The target is a largely helical protein from Pasteurellaceae, annotated as a beta-lactamase. Its binding site spreads across several helices and the loops between them, mixing tyrosines, asparagines, acids and nonpolar side chains.

Target sequence: MNLKKSILIALLSFGIVQSTLAETDTERFNRALQFIKQQNYSDAFPLFKQLAEQGDANAQHNLGLMYEYGDGITQNDQQAVYWYTKAAEQGYANAQNNLGLMYTDGGKGITQNYKQAVYWYTKAAEQGYANAQYNLGVMYANGQGVQRNVSKAKQYYRLACDNGLNIGCQTYAKLDKKGIK

The starting design is a 92-residue minibinder: EEISARFNPADFGGRLGADQARGLRFRVRLNLDDGSLILSRAGPYGDADDDDDDDDVYEIQFDADEVDRLRRMSDEELKEYFLDAAVEVALR

Modelled complex:
Amino acid sequence: MNLKKSILIALLSFGIVQSTLAETDTERFNRALQFIKQQNYSDAFPLFKQLAEQGDANAQHNLGLMYEYGDGITQNDQQAVYWYTKAAEQGYANAQNNLGLMYTDGGKGITQNYKQAVYWYTKAAEQGYANAQYNLGVMYANGQGVQRNVSKAKQYYRLACDNGLNIGCQTYAKLDKKGIK
Amino acid sequence: EEISARFNPADFGGRLGADQARGLRFRVRLNLDDGSLILSRAGPYGDADDDDDDDDVYEIQFDADEVDRLRRMSDEELKEYFLDAAVEVALR
Repeated sequence: MNLKKSILIALLSFGIVQSTLAETDTERFNRALQFIKQQNYSDAFPLFKQLAEQGDANAQHNLGLMYEYGDGITQNDQQAVYWYTKAAEQGYANAQNNLGLMYTDGGKGITQNYKQAVYWYTKAAEQGYANAQYNLGVMYANGQGVQRNVSKAKQYYRLACDNGLNIGCQTYAKLDKKGIK
Repeated sequence: EEISARFNPADFGGRLGADQARGLRFRVRLNLDDGSLILSRAGPYGDADDDDDDDDVYEIQFDADEVDRLRRMSDEELKEYFLDAAVEVALR
């Protein structure tokens, strides 16, 4: 009877030793998030950079945020666009929306490009990302990168509303009261 | 015509204490043609939960007189106005 208990103890000890000797990618990501919560951006940055270089789309998006706002690294719009593009190409809807915002505004070394903005907002909107549905609605309302179409803008605001974005509901209601079909 | 700005926690010095400003990041877009000011609060850094960012977009609509006043503001006056608007949104 002691052999089964000894085997279980050895397996648990082996698992514990393996866990303490090697940090998984998930554990590294969570450690980077803990540094973010402490506002220790300097220690979070190299962890997200390592994960982003390995192809982790969530880390690529977070690295883009760090460059966009200068968190733990000198602010740099070109680097933000680079890392958002990597995450966006993997289908990460948050990064697709943020890349659309970068092209809407332009930046240092980033030429404003409403057609690129519409492209990336559309990719995120097709995934049901409410912020992108709202932003695409704004593009149609103003004719930015697309032919102006307030009825289509209203439809996108409704989609954003249905996906939980309150400003989409309010903007839809304003247009509905104006008689926009 | 569109005017944009981005704000980090340090930009709120003198308006918010360090604890209140913690993690505040705003993108601001003012469209002078339609009188809309859109404030997007950047959510926390991504984790396995990807739906937090959708709740932090706000709009302020200006009438024609207000737009005319905004057109006359200097860059510094606009920055101060945008920071005040972001504080109002952050304290909701």

Structures and binding changes alike are computed, not measured in the lab. Each variant is built on the best design so far, the incumbent, and compared with it.

## Variant 1: R22Y + R27M

R22Y + R27M probably impairs binding, by the prediction. In the starting binder, loop residue R22 rests against target Q39, while R27, on the second strand, forms salt bridges with target E68 and D105. Methionine cannot pair with those acids, a plausible cost. But the variant has no reliable placement on the target, and neither swap is tested alone.

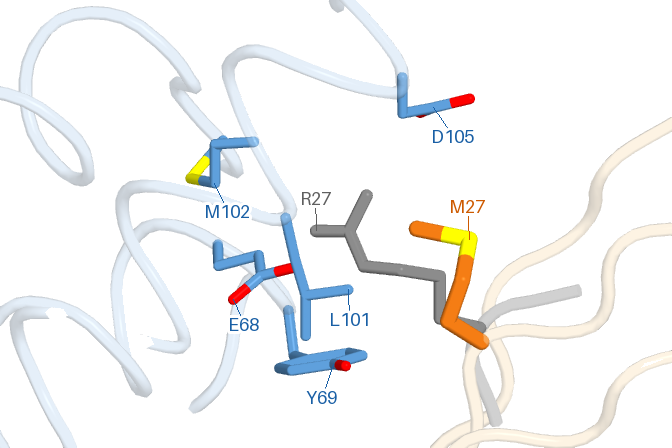
R27M near target E68, L101 and D105, with the old side chain gray, the new one orange and target residues blue. The close-ups each come from a single predicted structure, whose polar contacts are dashed; the description keeps to bonds found in a majority of the models.

## Variant 2: I38E

With I38E, the binder's predicted affinity falls. On the third strand, I38 only grazes target Y134 and V138. A charge may be unwelcome beside these largely nonpolar side chains, though the modeled complex is too uncertain to show where glutamate goes. The starting design stays.

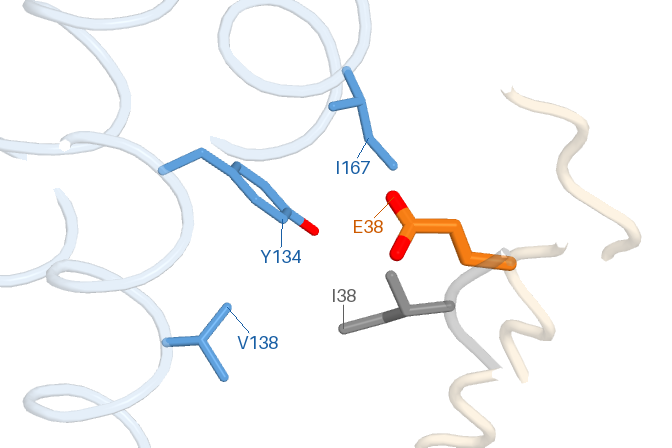
I38E beside target Y134, V138 and I167.

## Variant 3: V57I

When V57I is modeled, the complex is greatly stabilized. On the binder's fourth strand, valine lies against target Y134 and I167. Isoleucine keeps both and also reaches target N131, suggesting that its extra carbon fills spare room. Elsewhere, binder E2 trades an unfavorable approach to target D105 for a hydrogen bond with target Q144. This variant becomes the incumbent.

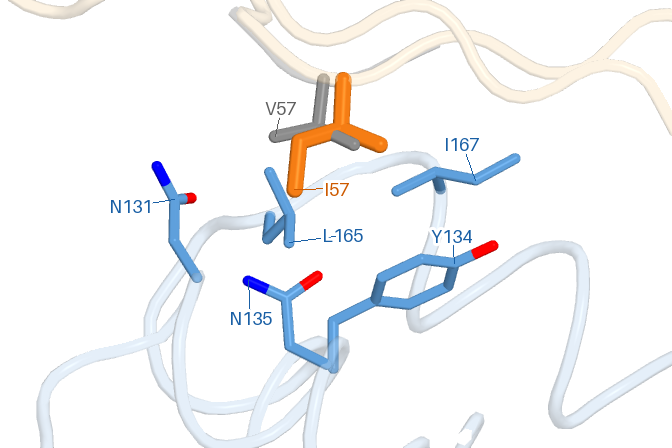
V57I among target N131, Y134 and I167.

## Variant 4: R27W + R29I

In silico, the affinity of R27W + R29I declines sharply relative to the incumbent. Binder position 27 loses its salt bridges to target E68 and D105, and the tryptophan lies against target T104, N135 and V138 instead. Its strand neighbor, position 29, moves from target T104 to N142 as the whole binder shifts. Losing R27's charge is again a suspect, though again a second swap clouds the picture.

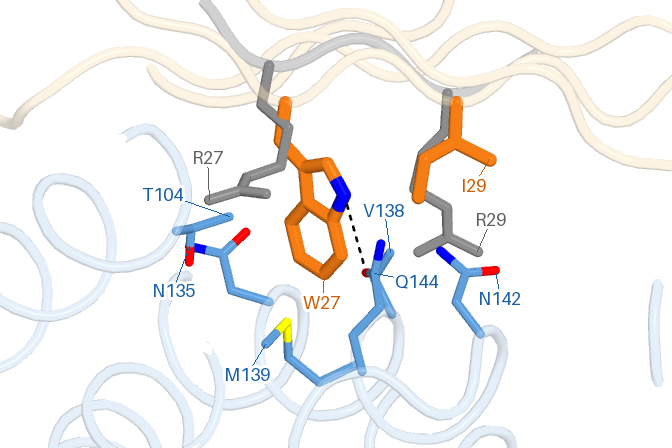
R27W + R29I near target T104, N135, V138 and N142, with the old binder laid onto the new pose.

## Variant 5: G46Y + D49W

The bottom line on G46Y + D49W is poorer predicted binding. Both sit in a binder loop. Tyrosine keeps glycine's backbone hydrogen bond to target N62 and adds contact with target N58 and Y92, while position 49 has no lasting partner before or after. Elsewhere, binder S4 leaves target D105 and binder N8 meets target Y69. These mixed changes do not explain the decline.

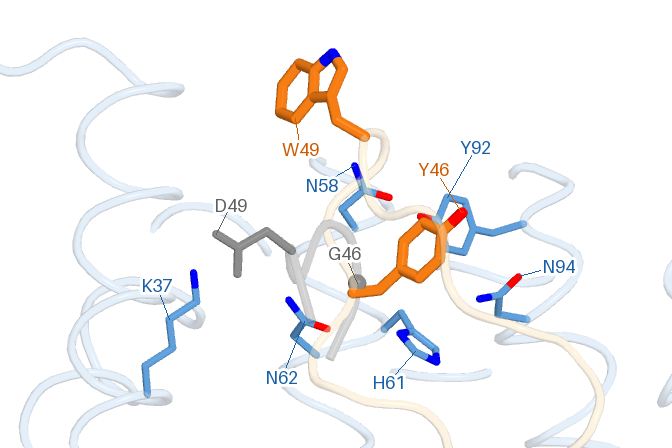
G46Y + D49W with target N58, N62 and Y92.

## Variant 6: G43P

With the incumbent as the baseline, G43P leaves predicted affinity about level. The binder's loop glycine skims target L65, and proline skims both L65 and N98. The loop seems to tolerate a stiffer residue without profiting from it, and the swap is not kept.

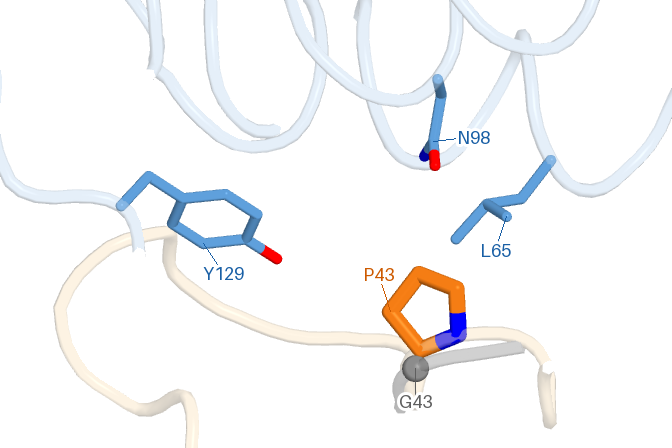
G43P near target L65 and N98.

## Variant 7: R6Q

R6Q is predicted to impair binding severely. From the binder's first strand, R6 forms salt bridges with target E68 and D77. With glutamine, no dependable bound arrangement emerges. Glutamine can still hydrogen bond, but it is shorter and neutral, so this lone swap suggests that the acidic patch needs arginine's charge, its reach, or both.

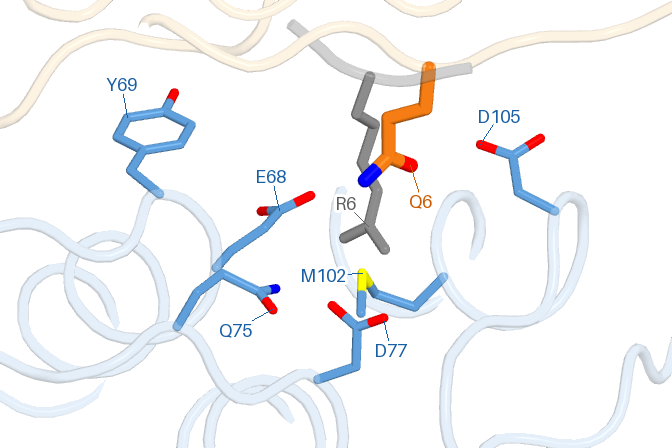
R6Q with target E68, Y69 and D77.

## Variant 8: F26I

With F26I, predicted affinity stays about where it was. F26, on the binder's second strand, only brushes target Y69, and isoleucine finds no consistent partner. There seems to be little interface to lose here, and the incumbent stands.

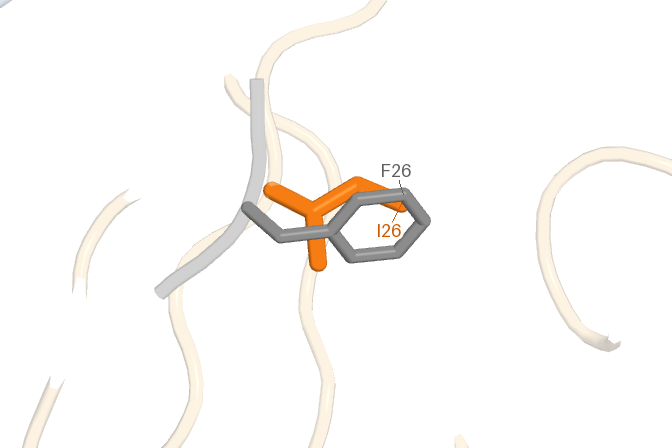
F26I, with no target residue close enough to draw.

## Variant 9: S40I

When S40I is modeled, the complex is stabilized. Serine on the binder's third strand has no regular contact with the target, whereas isoleucine just reaches target L101 and N135.

So light a touch may not be the whole explanation. Among other shifts, binder R29 gains a salt bridge to target D105 and binder D54 settles against target Y129, although binder E2 again nears the like-charged D105. The benefit may be partly indirect. S40I joins V57I in the incumbent.

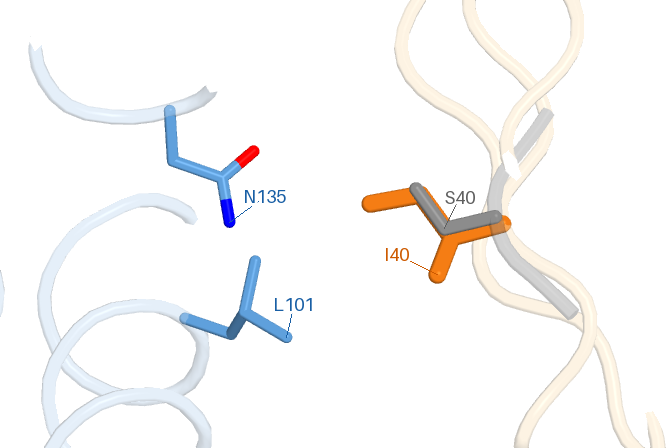
S40I beside target L101 and N135.

## Variant 10: Y45W

In silico, the Y45W variant's affinity drops below the incumbent's. Binder loop residue Y45 nestles among target I36, N62, L65 and M66 and hydrogen bonds to target D71. Tryptophan keeps those neighbors but loses the bond, and binder N8 loses its own to the backbone of target Y69. The spot appears to prefer tyrosine's hydroxyl-tipped ring to a larger aromatic surface.

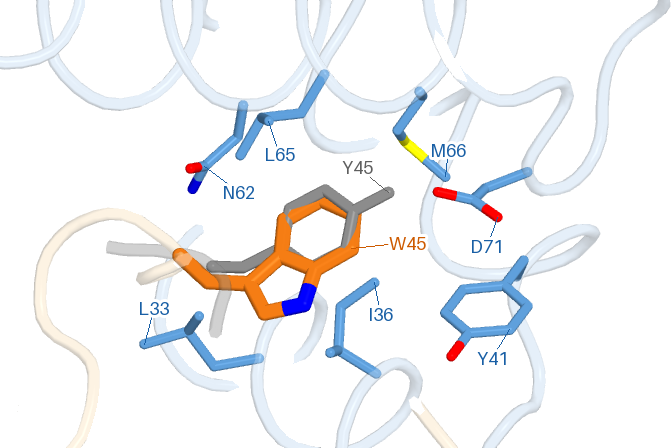
Y45W among target I36, N62, L65, M66 and D71.

## Variant 11: S4P

The verdict on S4P is essentially unchanged predicted binding. On the binder's first strand, serine and proline both lean on target D105, so the serine hydroxyl looks dispensable. Contacts around binder D47 and A48 rearrange without clear benefit, and serine stays.

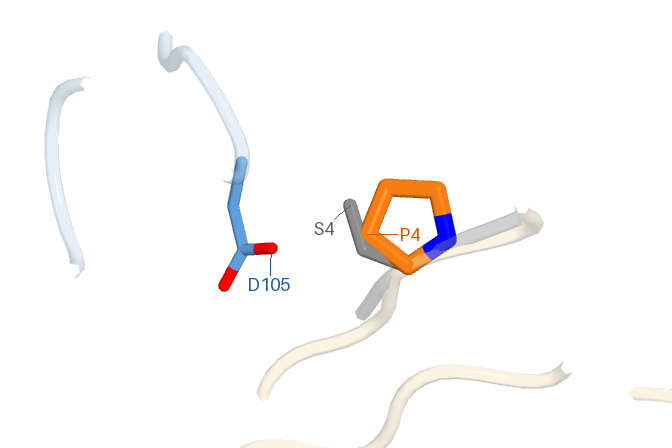
S4P next to target D105.

## Variant 12: D47L

Against the incumbent, D47L keeps expected affinity near baseline. The binder's loop aspartate touches target L33, and its backbone hydrogen bonds to target N58. Leucine instead sits against target F29 and N58. New nonpolar contact may roughly offset the lost bond. The swap is not carried forward.

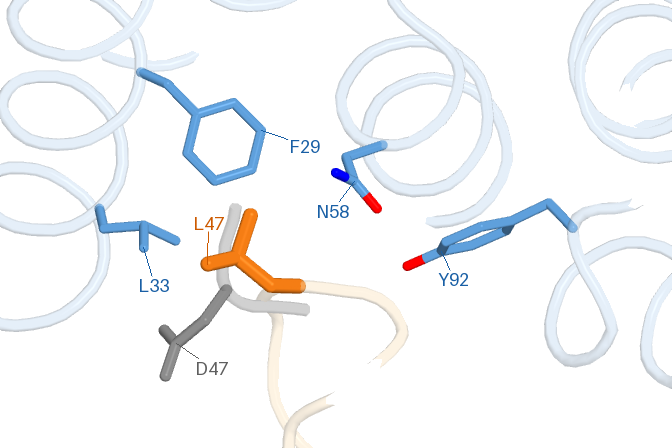
D47L near target F29, L33 and N58.

## Variant 13: D34T + D50G

D34T + D50G is expected to improve binding. Both binder loop positions stay on the fringe of the interface, 34 by target N142 and 50 by target N58 and Y92, and no new contact accounts for the gain. Removing negative charge from an acid-rich binder might help, as might glycine's flexibility, but neither swap can be credited alone. Both enter the incumbent.

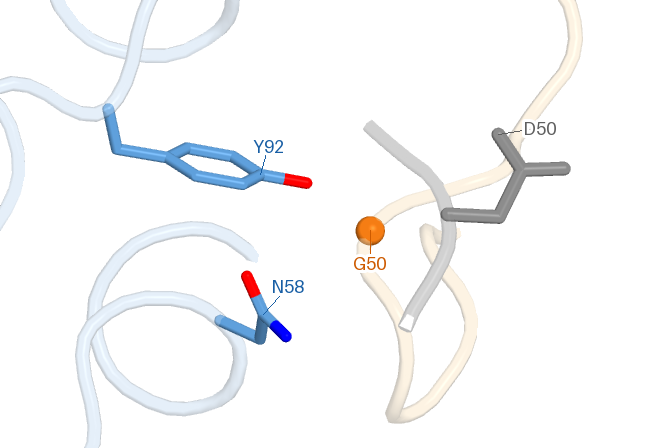
D50G near target N58 and Y92.

## Variant 14: I38H + Y81F

With I38H + Y81F, computed affinity holds roughly steady. Binder I38 by now rests on target V138, whereas histidine lies against target Y134 and hydrogen bonds to it, perhaps an even trade. Position 81, in the binder's second helix, has no stable target contact either way. Neither swap is kept.

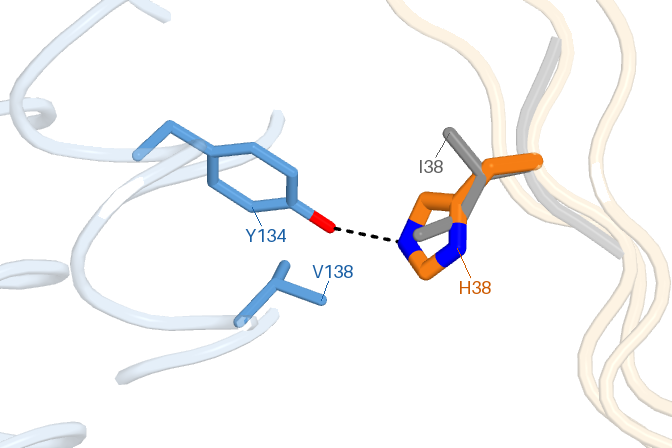
I38H beside target Y134 and V138.

## Variant 15: D56G

When D56G is modeled, the complex is destabilized. Neither residue at binder position 56 engages the target consistently, and contacts gained by binder R6 and R25 do not explain a loss. Glycine tends to suit strands poorly, so it may loosen the one that carries I57.

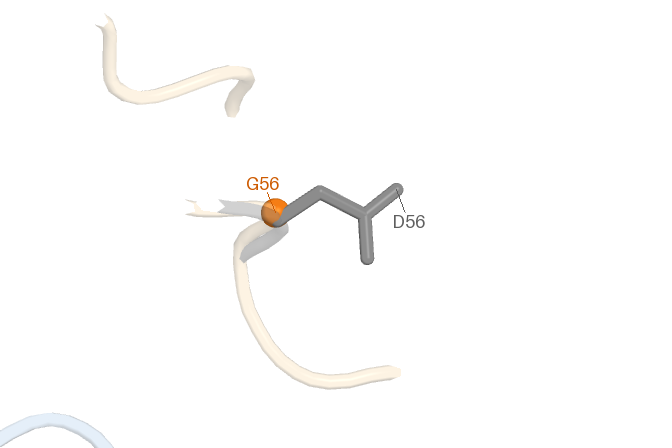
D56G, with no target residue near enough to show.

## What this target wants

The best design carries D34T + S40I + D50G + V57I and is predicted to bind far better than the start, with a confidently modeled interface.

Final sequence: EEISARFNPADFGGRLGADQARGLRFRVRLNLDTGSLILIRAGPYGDADGDDDDDDIYEIQFDADEVDRLRRMSDEELKEYFLDAAVEVALR

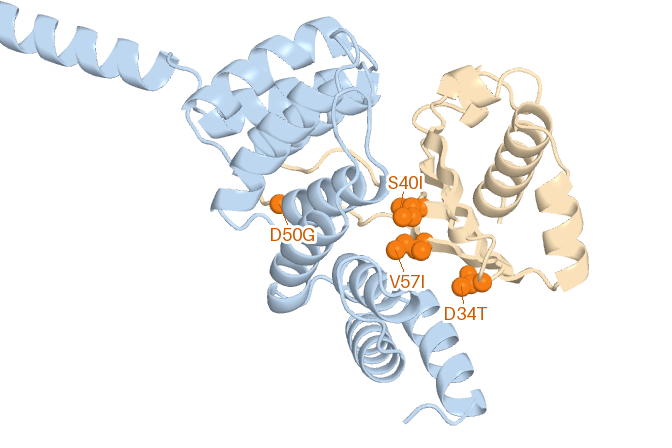
The whole final complex, with the target pale blue, the binder pale orange and side chains that differ from the start as orange spheres.

The predictions favor long, positive side chains facing the target's acids: binder R6 at target E68 and D77, and binder R27 at target E68 and D105. The evidence is cleanest for R6. They also favor tyrosine at binder position 45, combining nonpolar contact with a hydrogen bond to target D71. Isoleucine is preferred at binder position 57, against target N131, Y134 and I167, and at binder position 40, near target L101. Threonine at 34 and glycine at 50 are supported only as a pair.

On the binder, the predictions argue against removing those arginines, enlarging Y45 to tryptophan, adding bulky rings at 46 and 49 together, or putting glycine at 56. Position 38 appears to accept isoleucine or histidine but not glutamate, while the swaps tried at 4, 26, 43 and 47 make little predicted difference.